Interviewer: How does a nanobody grip a helical surface that mixes aromatic side chains, charges and exposed backbone? The target is a bacterial acylphosphatase.

Target sequence: MKRFRCYFSGRVQGVGFRFYVERAALGFPGLTGFVRNLADGRVEVVAEAEGPVLDAFLEALRGGDLGRNVRRLEVLEEKATGAFADFRITF

Starting nanobody: QVQLVESGGGLVQPGGSLRLSCAASRSITNIVYVGWYRQAPGKERESVASHTRSGIELYADSVKGRFTISRDNAKNTVYLQMNSLKPEDTAVYYCTTFDAGSPKVSWGQGTQVTVSS

Folding the sequences together gives this model.
Amino acid sequence: MKRFRCYFSGRVQGVGFRFYVERAALGFPGLTGFVRNLADGRVEVVAEAEGPVLDAFLEALRGGDLGRNVRRLEVLEEKATGAFADFRITF
Amino acid sequence: QVQLVESGGGLVQPGGSLRLSCAASRSITNIVYVGWYRQAPGKERESVASHTRSGIELYADSVKGRFTISRDNAKNTVYLQMNSLKPEDTAVYYCTTFDAGSPKVSWGQGTQVTVSS
Repeated sequence: MKRFRCYFSGRVQGVGFRFYVERAALGFPGLTGFVRNLADGRVEVVAEAEGPVLDAFLEALRGGDLGRNVRRLEVLEEKATGAFADFRITF
Repeated sequence: QVQLVESGGGLVQPGGSLRLSCAASRSITNIVYVGWYRQAPGKERESVASHTRSGIELYADSVKGRFTISRDNAKNTVYLQMNSLKPEDTAVYYCTTFDAGSPKVSWGQGTQVTVSS
């Protein structure tokens, strides 16, 4: 069980990216966390799951039409805490 | 929109096997993932298995080693092979896809699986 904290830069706010992330998360068993807009224009995704599940999830987020709007993705690995019951858009 | 039709459910004894099929109305090659959810009476739907576009297979812990997801892109069909079935596997099983282009999660009508003595 790991936690990834991810920062997506580019044309990622106001284009439906958070809704895309939330819907993508449904296909990843045991994946929990959140996605939100940041005031600096980035999108933050925090996800907890087994390492292979997290890797597949990030690949899915970079694919597709909205993934082409991502100019930069930073990923920080953190200690998983089991803090989340589901995956949600937050504010 | 992708239309999805599940089949292959039924009544089976504990320890038995079933193979579920999900026919898609069009190509599933550019789908972010295809997968299976289930919903037992009085419970929320849960993800059981997924097959990503890049070929990664993902499973819920409760079914690892017993269930296998696969797909045949030429037939636009997704399969779930369920072995060593337990009463806890009793549920309606739904095929699902996520199309990044529209972006929409599509669901089938469901097929009932009942595992009982």

Designer: It has to match each patch in shape and polarity. Every structure and binding effect here comes from computational prediction, not laboratory measurement. Numbering runs sequentially along each chain, without an antibody scheme.

Interviewer: Take the binder mutations Tyr33Asp + Thr52Val. In CDR1, Tyr33 hydrogen-bonds to the target's Arg23 and Gly27 backbone and contacts Ala24, Gly27 and Phe28. In CDR2, Thr52 grazes target Phe28 and Ala56.

Designer: The design badly underperforms the start in silico, with no reliable binding mode. Replacing a packed ring with a charge is the likelier cause, though neither mutation is isolated.

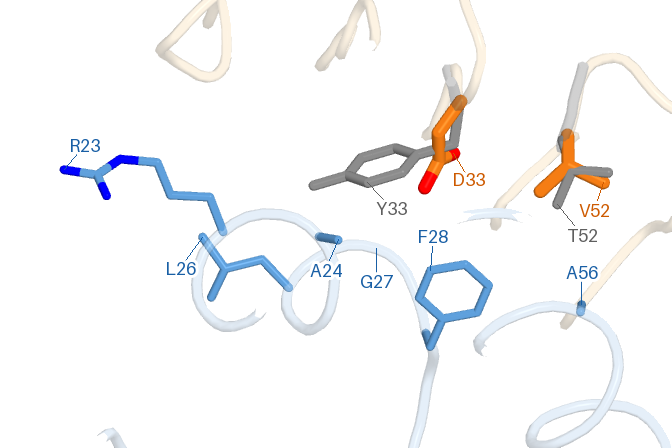
Tyr33Asp + Thr52Val overlaid on the earlier pose near target Arg23, Gly27 and Phe28, with old side chains gray, new ones orange and target residues blue. In every panel, a dashed line is a polar contact in that particular model; the text follows the consensus of the predictions, so the two can differ.

Interviewer: What about Tyr33Trp + Lys104Glu? That changes the same ring, plus a CDR3 lysine with no lasting target contact.

Designer: This outperforms the start in silico and becomes the incumbent. Trp33 hydrogen-bonds to the target's Ala24 backbone and lies against Leu26 and Gly27, while Glu104 forms a salt bridge with target Arg23. Either the broader ring or the charge pairing could help.

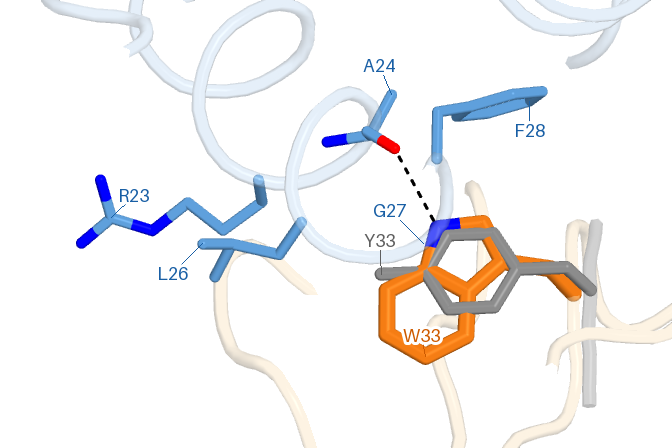
Tyr33Trp beside target Ala24, Leu26 and Gly27.

Interviewer: And Pro103Ile? This CDR3 proline's backbone hydrogen-bonds to target Arg23.

Designer: It outperforms the incumbent in silico and is kept. Ile103 rests on target Phe19 and Tyr20, and binder Leu58 picks up target Ala56. The Glu104 salt bridge disappears, so covering those aromatics seems to matter more.

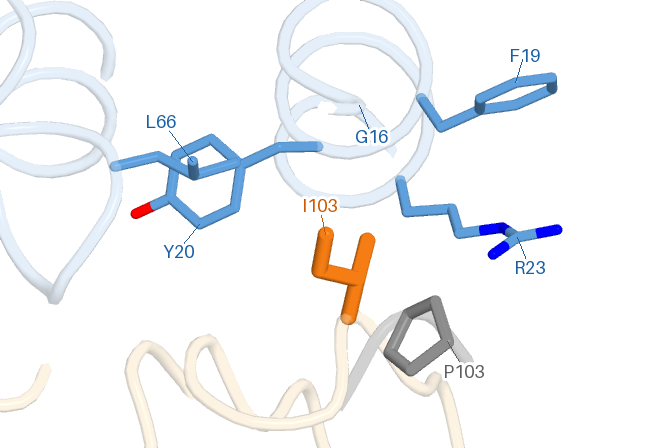
Pro103Ile near target Phe19, Tyr20 and Arg23.

Interviewer: Ala100, also in CDR3, touches target Tyr20. What does Ala100Trp do?

Designer: In silico it underperforms. The tryptophan adds target Gly63 and Gly64, but binder Leu58 loses target Ala56. Bulk here may shift the binder's fit elsewhere.

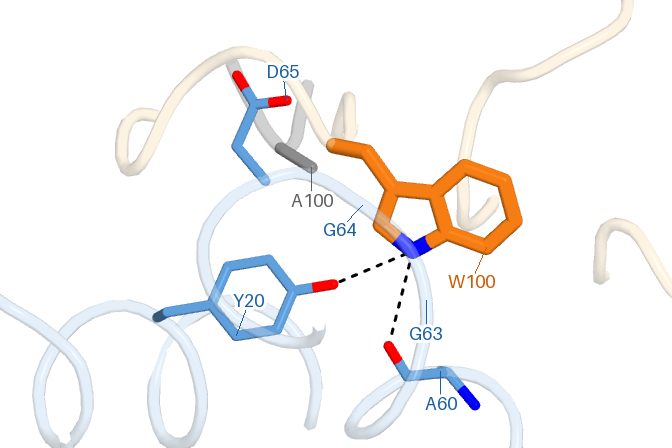
Ala100Trp near target Tyr20, Gly63 and Gly64.

Interviewer: Consider Ser54Tyr + Phe98Leu. Ser54 in CDR2 hydrogen-bonds to target Glu59, and Phe98 in CDR3 lies against target Tyr20, Arg23 and Ala24.

Designer: The pair underperforms by a wide margin in silico, and its placement is uncertain. Leucine may cover the helix less well than a flat ring, or tyrosine may crowd the Glu59 region.

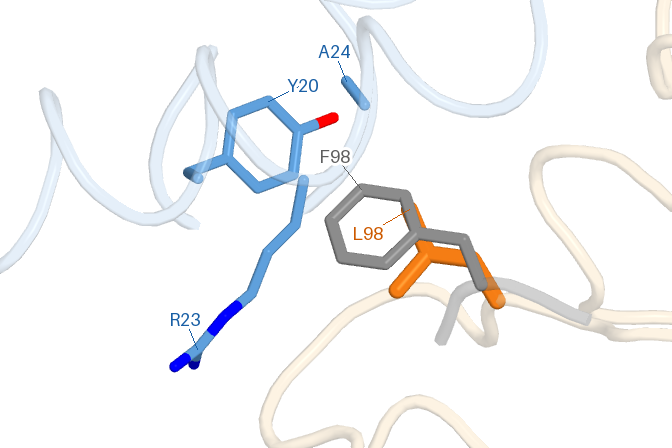
Phe98Leu overlaid on the earlier pose beside target Tyr20, Arg23 and Ala24.

Interviewer: How about Ile56Phe + Ala100Gly? The binder's CDR2 Ile56 touches the target's Ala56, and Ala100 still meets target Tyr20.

Designer: Together they outperform the incumbent in silico and carry forward. Phe56 spans target Ala56 and Glu59. Gly100 only brushes target Tyr20 and Asp65, but the neighboring Gly101 backbone now hydrogen-bonds to Asp65. Wider coverage and a more pliable loop could both contribute.

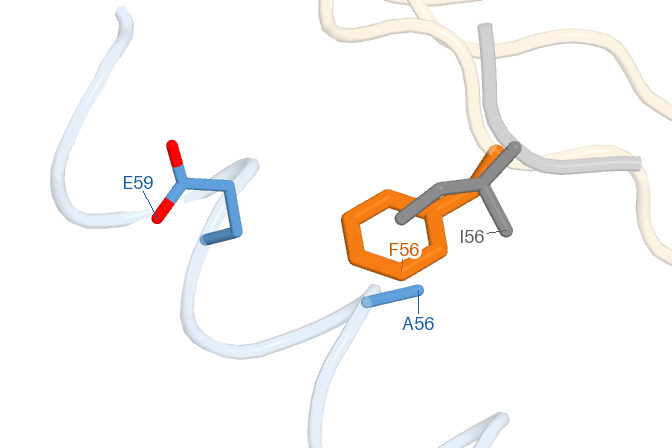
Ile56Phe beside target Ala56 and Glu59.

Interviewer: Then Ile31Leu + Ser54Ala? Ile31 in CDR1 has no stable target contact, and Ser54 now only skims target Glu59.

Designer: We get a new incumbent, which outperforms the previous one in silico. The mutated residues' contacts are unchanged and don't explain it. Elsewhere, binder Arg53 gains a salt bridge with target Asp65, and Ile103 reaches target Gly16 while losing its backbone hydrogen bond to Arg23. The benefit may be indirect.

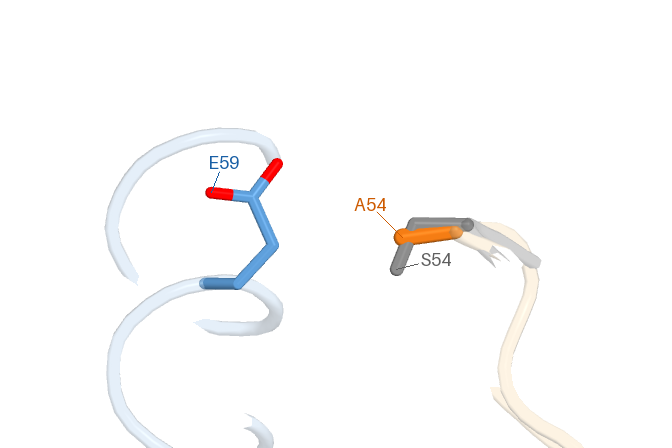
Ser54Ala beside target Glu59.

Interviewer: What of Ser50Ala + Phe56Ile? Ser50 in CDR2 sits against target Gly27 and hydrogen-bonds to its backbone, while Phe56 covers target Ala56 and Glu59.

Designer: That underperforms in silico. Ala50 still touches Gly27 but has no hydroxyl for the hydrogen bond, and Ile56 no longer reaches Glu59. Either loss could be responsible.

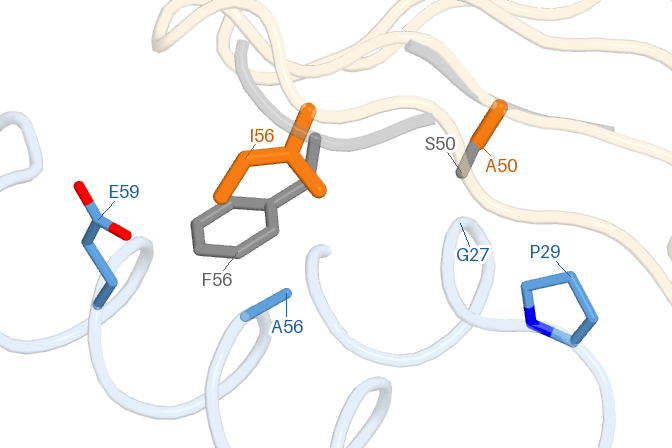
Ser50Ala + Phe56Ile near target Gly27, Ala56 and Glu59.

Interviewer: And Ser50Asp alone, at that same Gly27 contact?

Designer: It underperforms severely in silico, yielding no dependable pose. Serine can donate a hydrogen bond to a backbone carbonyl, whereas charged aspartate cannot and is probably costly to bury.

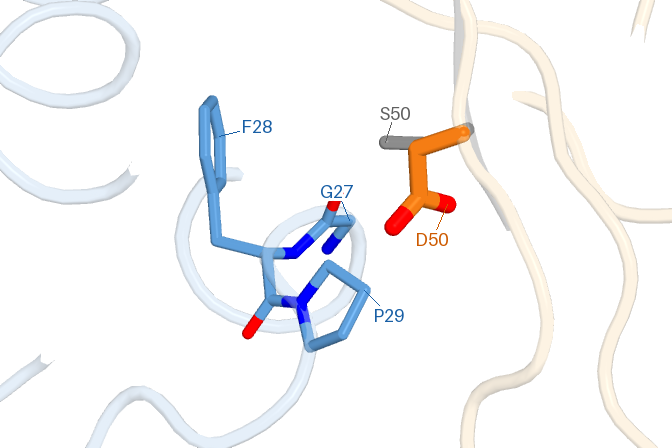
Ser50Asp overlaid on the earlier pose near target Gly27, Phe28 and Pro29.

Interviewer: Take Trp33Tyr + Gly100Tyr. Trp33 hydrogen-bonds to the target's Ala24 backbone and contacts Ala24, Leu26 and Gly27. Gly100 lightly touches target Tyr20 and Asp65.

Designer: In silico this greatly underperforms, with no trustworthy complex. Tyrosine is tolerated at 33 in the starting nanobody, so I suspect the bulk at 100, without proof.

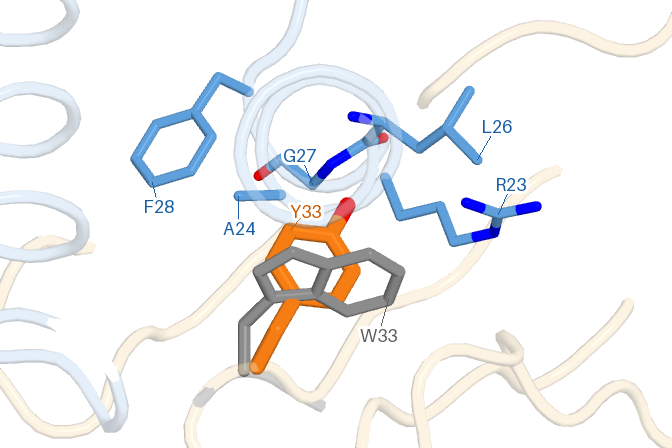
Trp33Tyr overlaid on the earlier pose near target Ala24, Leu26 and Gly27.

Interviewer: What happens with Ser50Tyr + Ile103Thr? Ser50 bonds to the target's Gly27 backbone, and Ile103 covers target Gly16, Phe19 and Tyr20.

Designer: The design heavily underperforms in silico. Tyr50 touches target Gly27 and Pro29 without the hydrogen bond, Thr103 misses Gly16, and Trp33 loses its packing against target Ala24. The large ring may displace its neighbors, and threonine offers the aromatics less nonpolar surface.

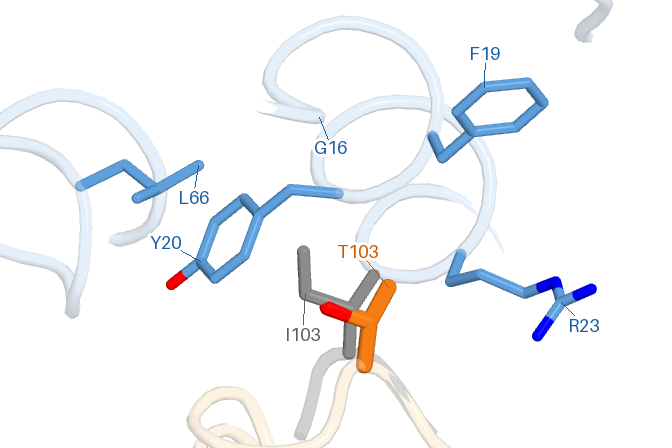
Ile103Thr near target Gly16, Phe19 and Tyr20.

Interviewer: And Trp33Tyr + Gly100Ala? That restores the starting residues where tryptophan meets target Ala24, Leu26 and Gly27, and where glycine skims target Tyr20 and Asp65.

Designer: It underperforms in silico by a long way. Tyr33 regains its hydrogen bonds to the target's Arg23 and Gly27 backbone but misses Leu26, and Ala100 rests on Tyr20. Binder Arg53 trades its Asp65 salt bridge for a hydrogen bond to the target's Gly63 backbone, Ile103 loses Gly16, and binder Asp61 comes near the like-charged target Glu50. The binder seems to reseat, and either mutation could cause that.

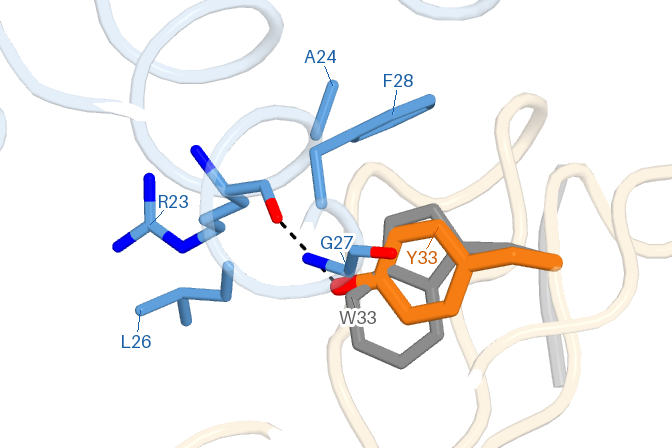
Trp33Tyr beside target Arg23, Ala24 and Gly27.

Interviewer: What about Gly100Leu by itself, at that light contact with target Tyr20 and Asp65?

Designer: Even alone, it sharply underperforms in silico. Leu100 contacts target Tyr20, Asp65 and Leu66, but binder Arg53 and Gly101 both lose Asp65, and Ile103 loses Gly16. The side chain probably obstructs a close approach that glycine allows.

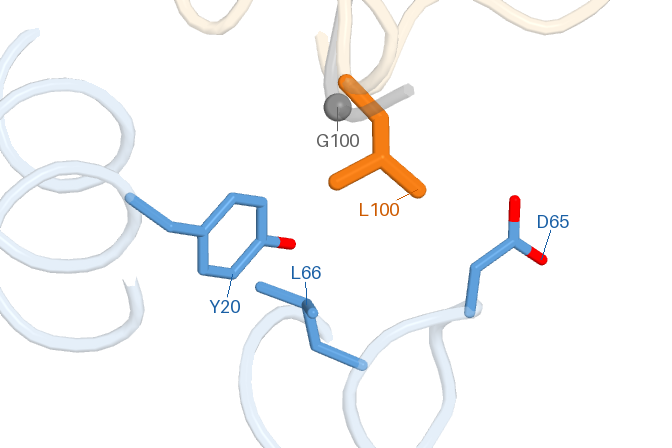
Gly100Leu near target Tyr20, Asp65 and Leu66.

Interviewer: Val105 in CDR3 lies against target Arg23 and Leu26. How does Val105Asp fare?

Designer: It underperforms drastically in silico, and no convincing pose emerges. Despite the nearby positive charge, this position apparently needs nonpolar contact with the leucine and the arginine's hydrocarbon stem.

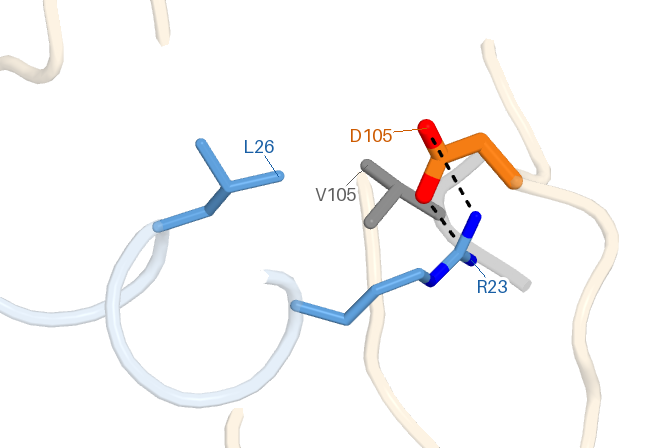
Val105Asp overlaid on the earlier pose beside target Arg23 and Leu26.

Interviewer: And Gly100Val + Val105Asp, changing both the glycine near target Tyr20 and Asp65 and the valine against Arg23 and Leu26?

Designer: Again the design strongly underperforms in silico, with no reliable placement. Asp105 does that alone, so we learn little about Val100.

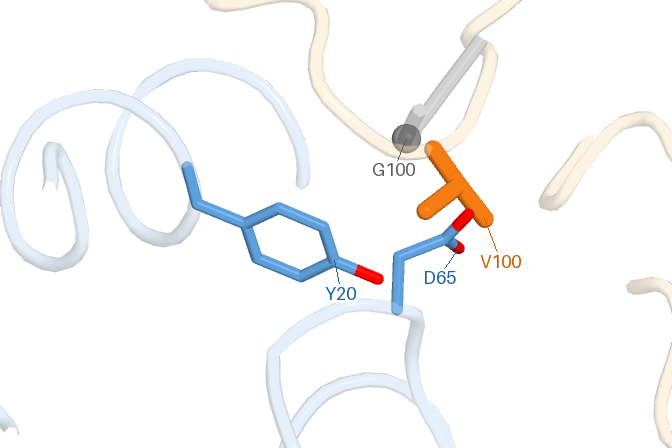
Gly100Val overlaid on the earlier pose near target Tyr20 and Asp65.

Interviewer: What about Tyr59Leu + Gly100Asn? Tyr59 in CDR2 grazes target Pro29, and Gly100 brushes target Tyr20 and Asp65.

Designer: This too underperforms enormously in silico and leaves the pose unresolved. Asparagine may crowd the loop as leucine seems to, though losing Tyr59 could also unsettle the nanobody.

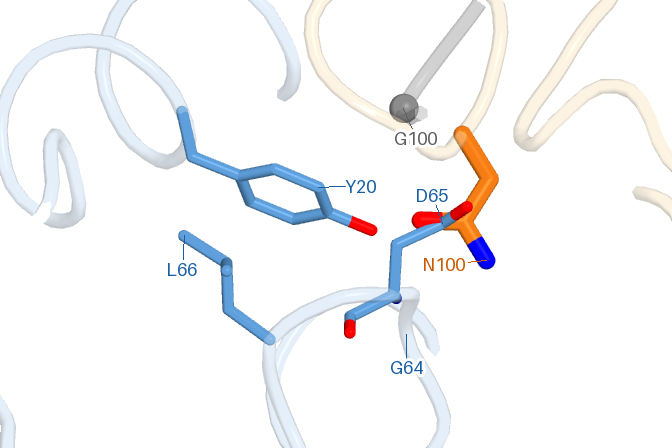
Gly100Asn overlaid on the earlier pose near target Tyr20, Gly64, Asp65 and Leu66.

Interviewer: Which design is best overall?

Designer: The one carrying Ile31Leu + Tyr33Trp + Ser54Ala + Ile56Phe + Ala100Gly + Pro103Ile + Lys104Glu. It far outperforms the start in silico, with a confidently predicted interface.

Final nanobody: QVQLVESGGGLVQPGGSLRLSCAASRSITNLVWVGWYRQAPGKERESVASHTRAGFELYADSVKGRFTISRDNAKNTVYLQMNSLKPEDTAVYYCTTFDGGSIEVSWGQGTQVTVSS

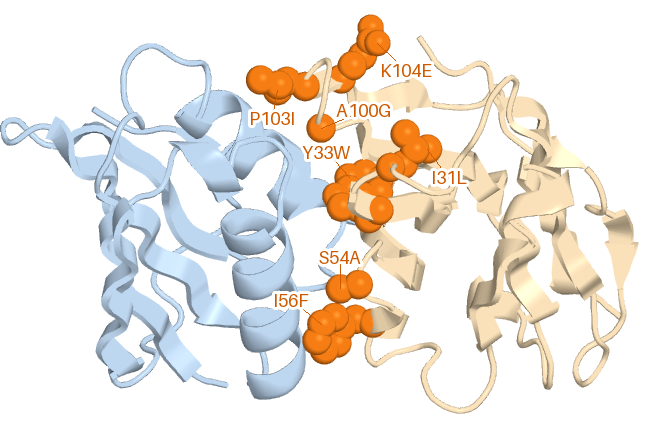
The whole final complex, with the target pale blue, the binder pale orange and side chains that differ from the start as orange spheres.

Interviewer: So what does this target want from a binder?

Designer: The predictions favor nonpolar cover along the target's Phe19 to Gly27 helix, supplied by binder Trp33, Phe98, Ile103 and Val105. Hydrogen bonds from Trp33, framework Tyr37 and the small Ser50 engage the target backbone at Ala24, Leu26 and Gly27, respectively. Binder Phe56 and Leu58 extend the packing, the first over target Ala56 and Glu59, the second over Phe28, Pro29, Val53 and Ala56. Glycine is favored at binder position 100, apparently leaving room for Arg53 and the Gly101 backbone to reach target Asp65.

The predictions argue against aspartate at binder positions 50 and 105, probably at 33 too, and against bulk at 100. Support is firmest for the single mutations at 50, 100, 103 and 105, while the preferences at 33, 56 and 98 rest on paired changes.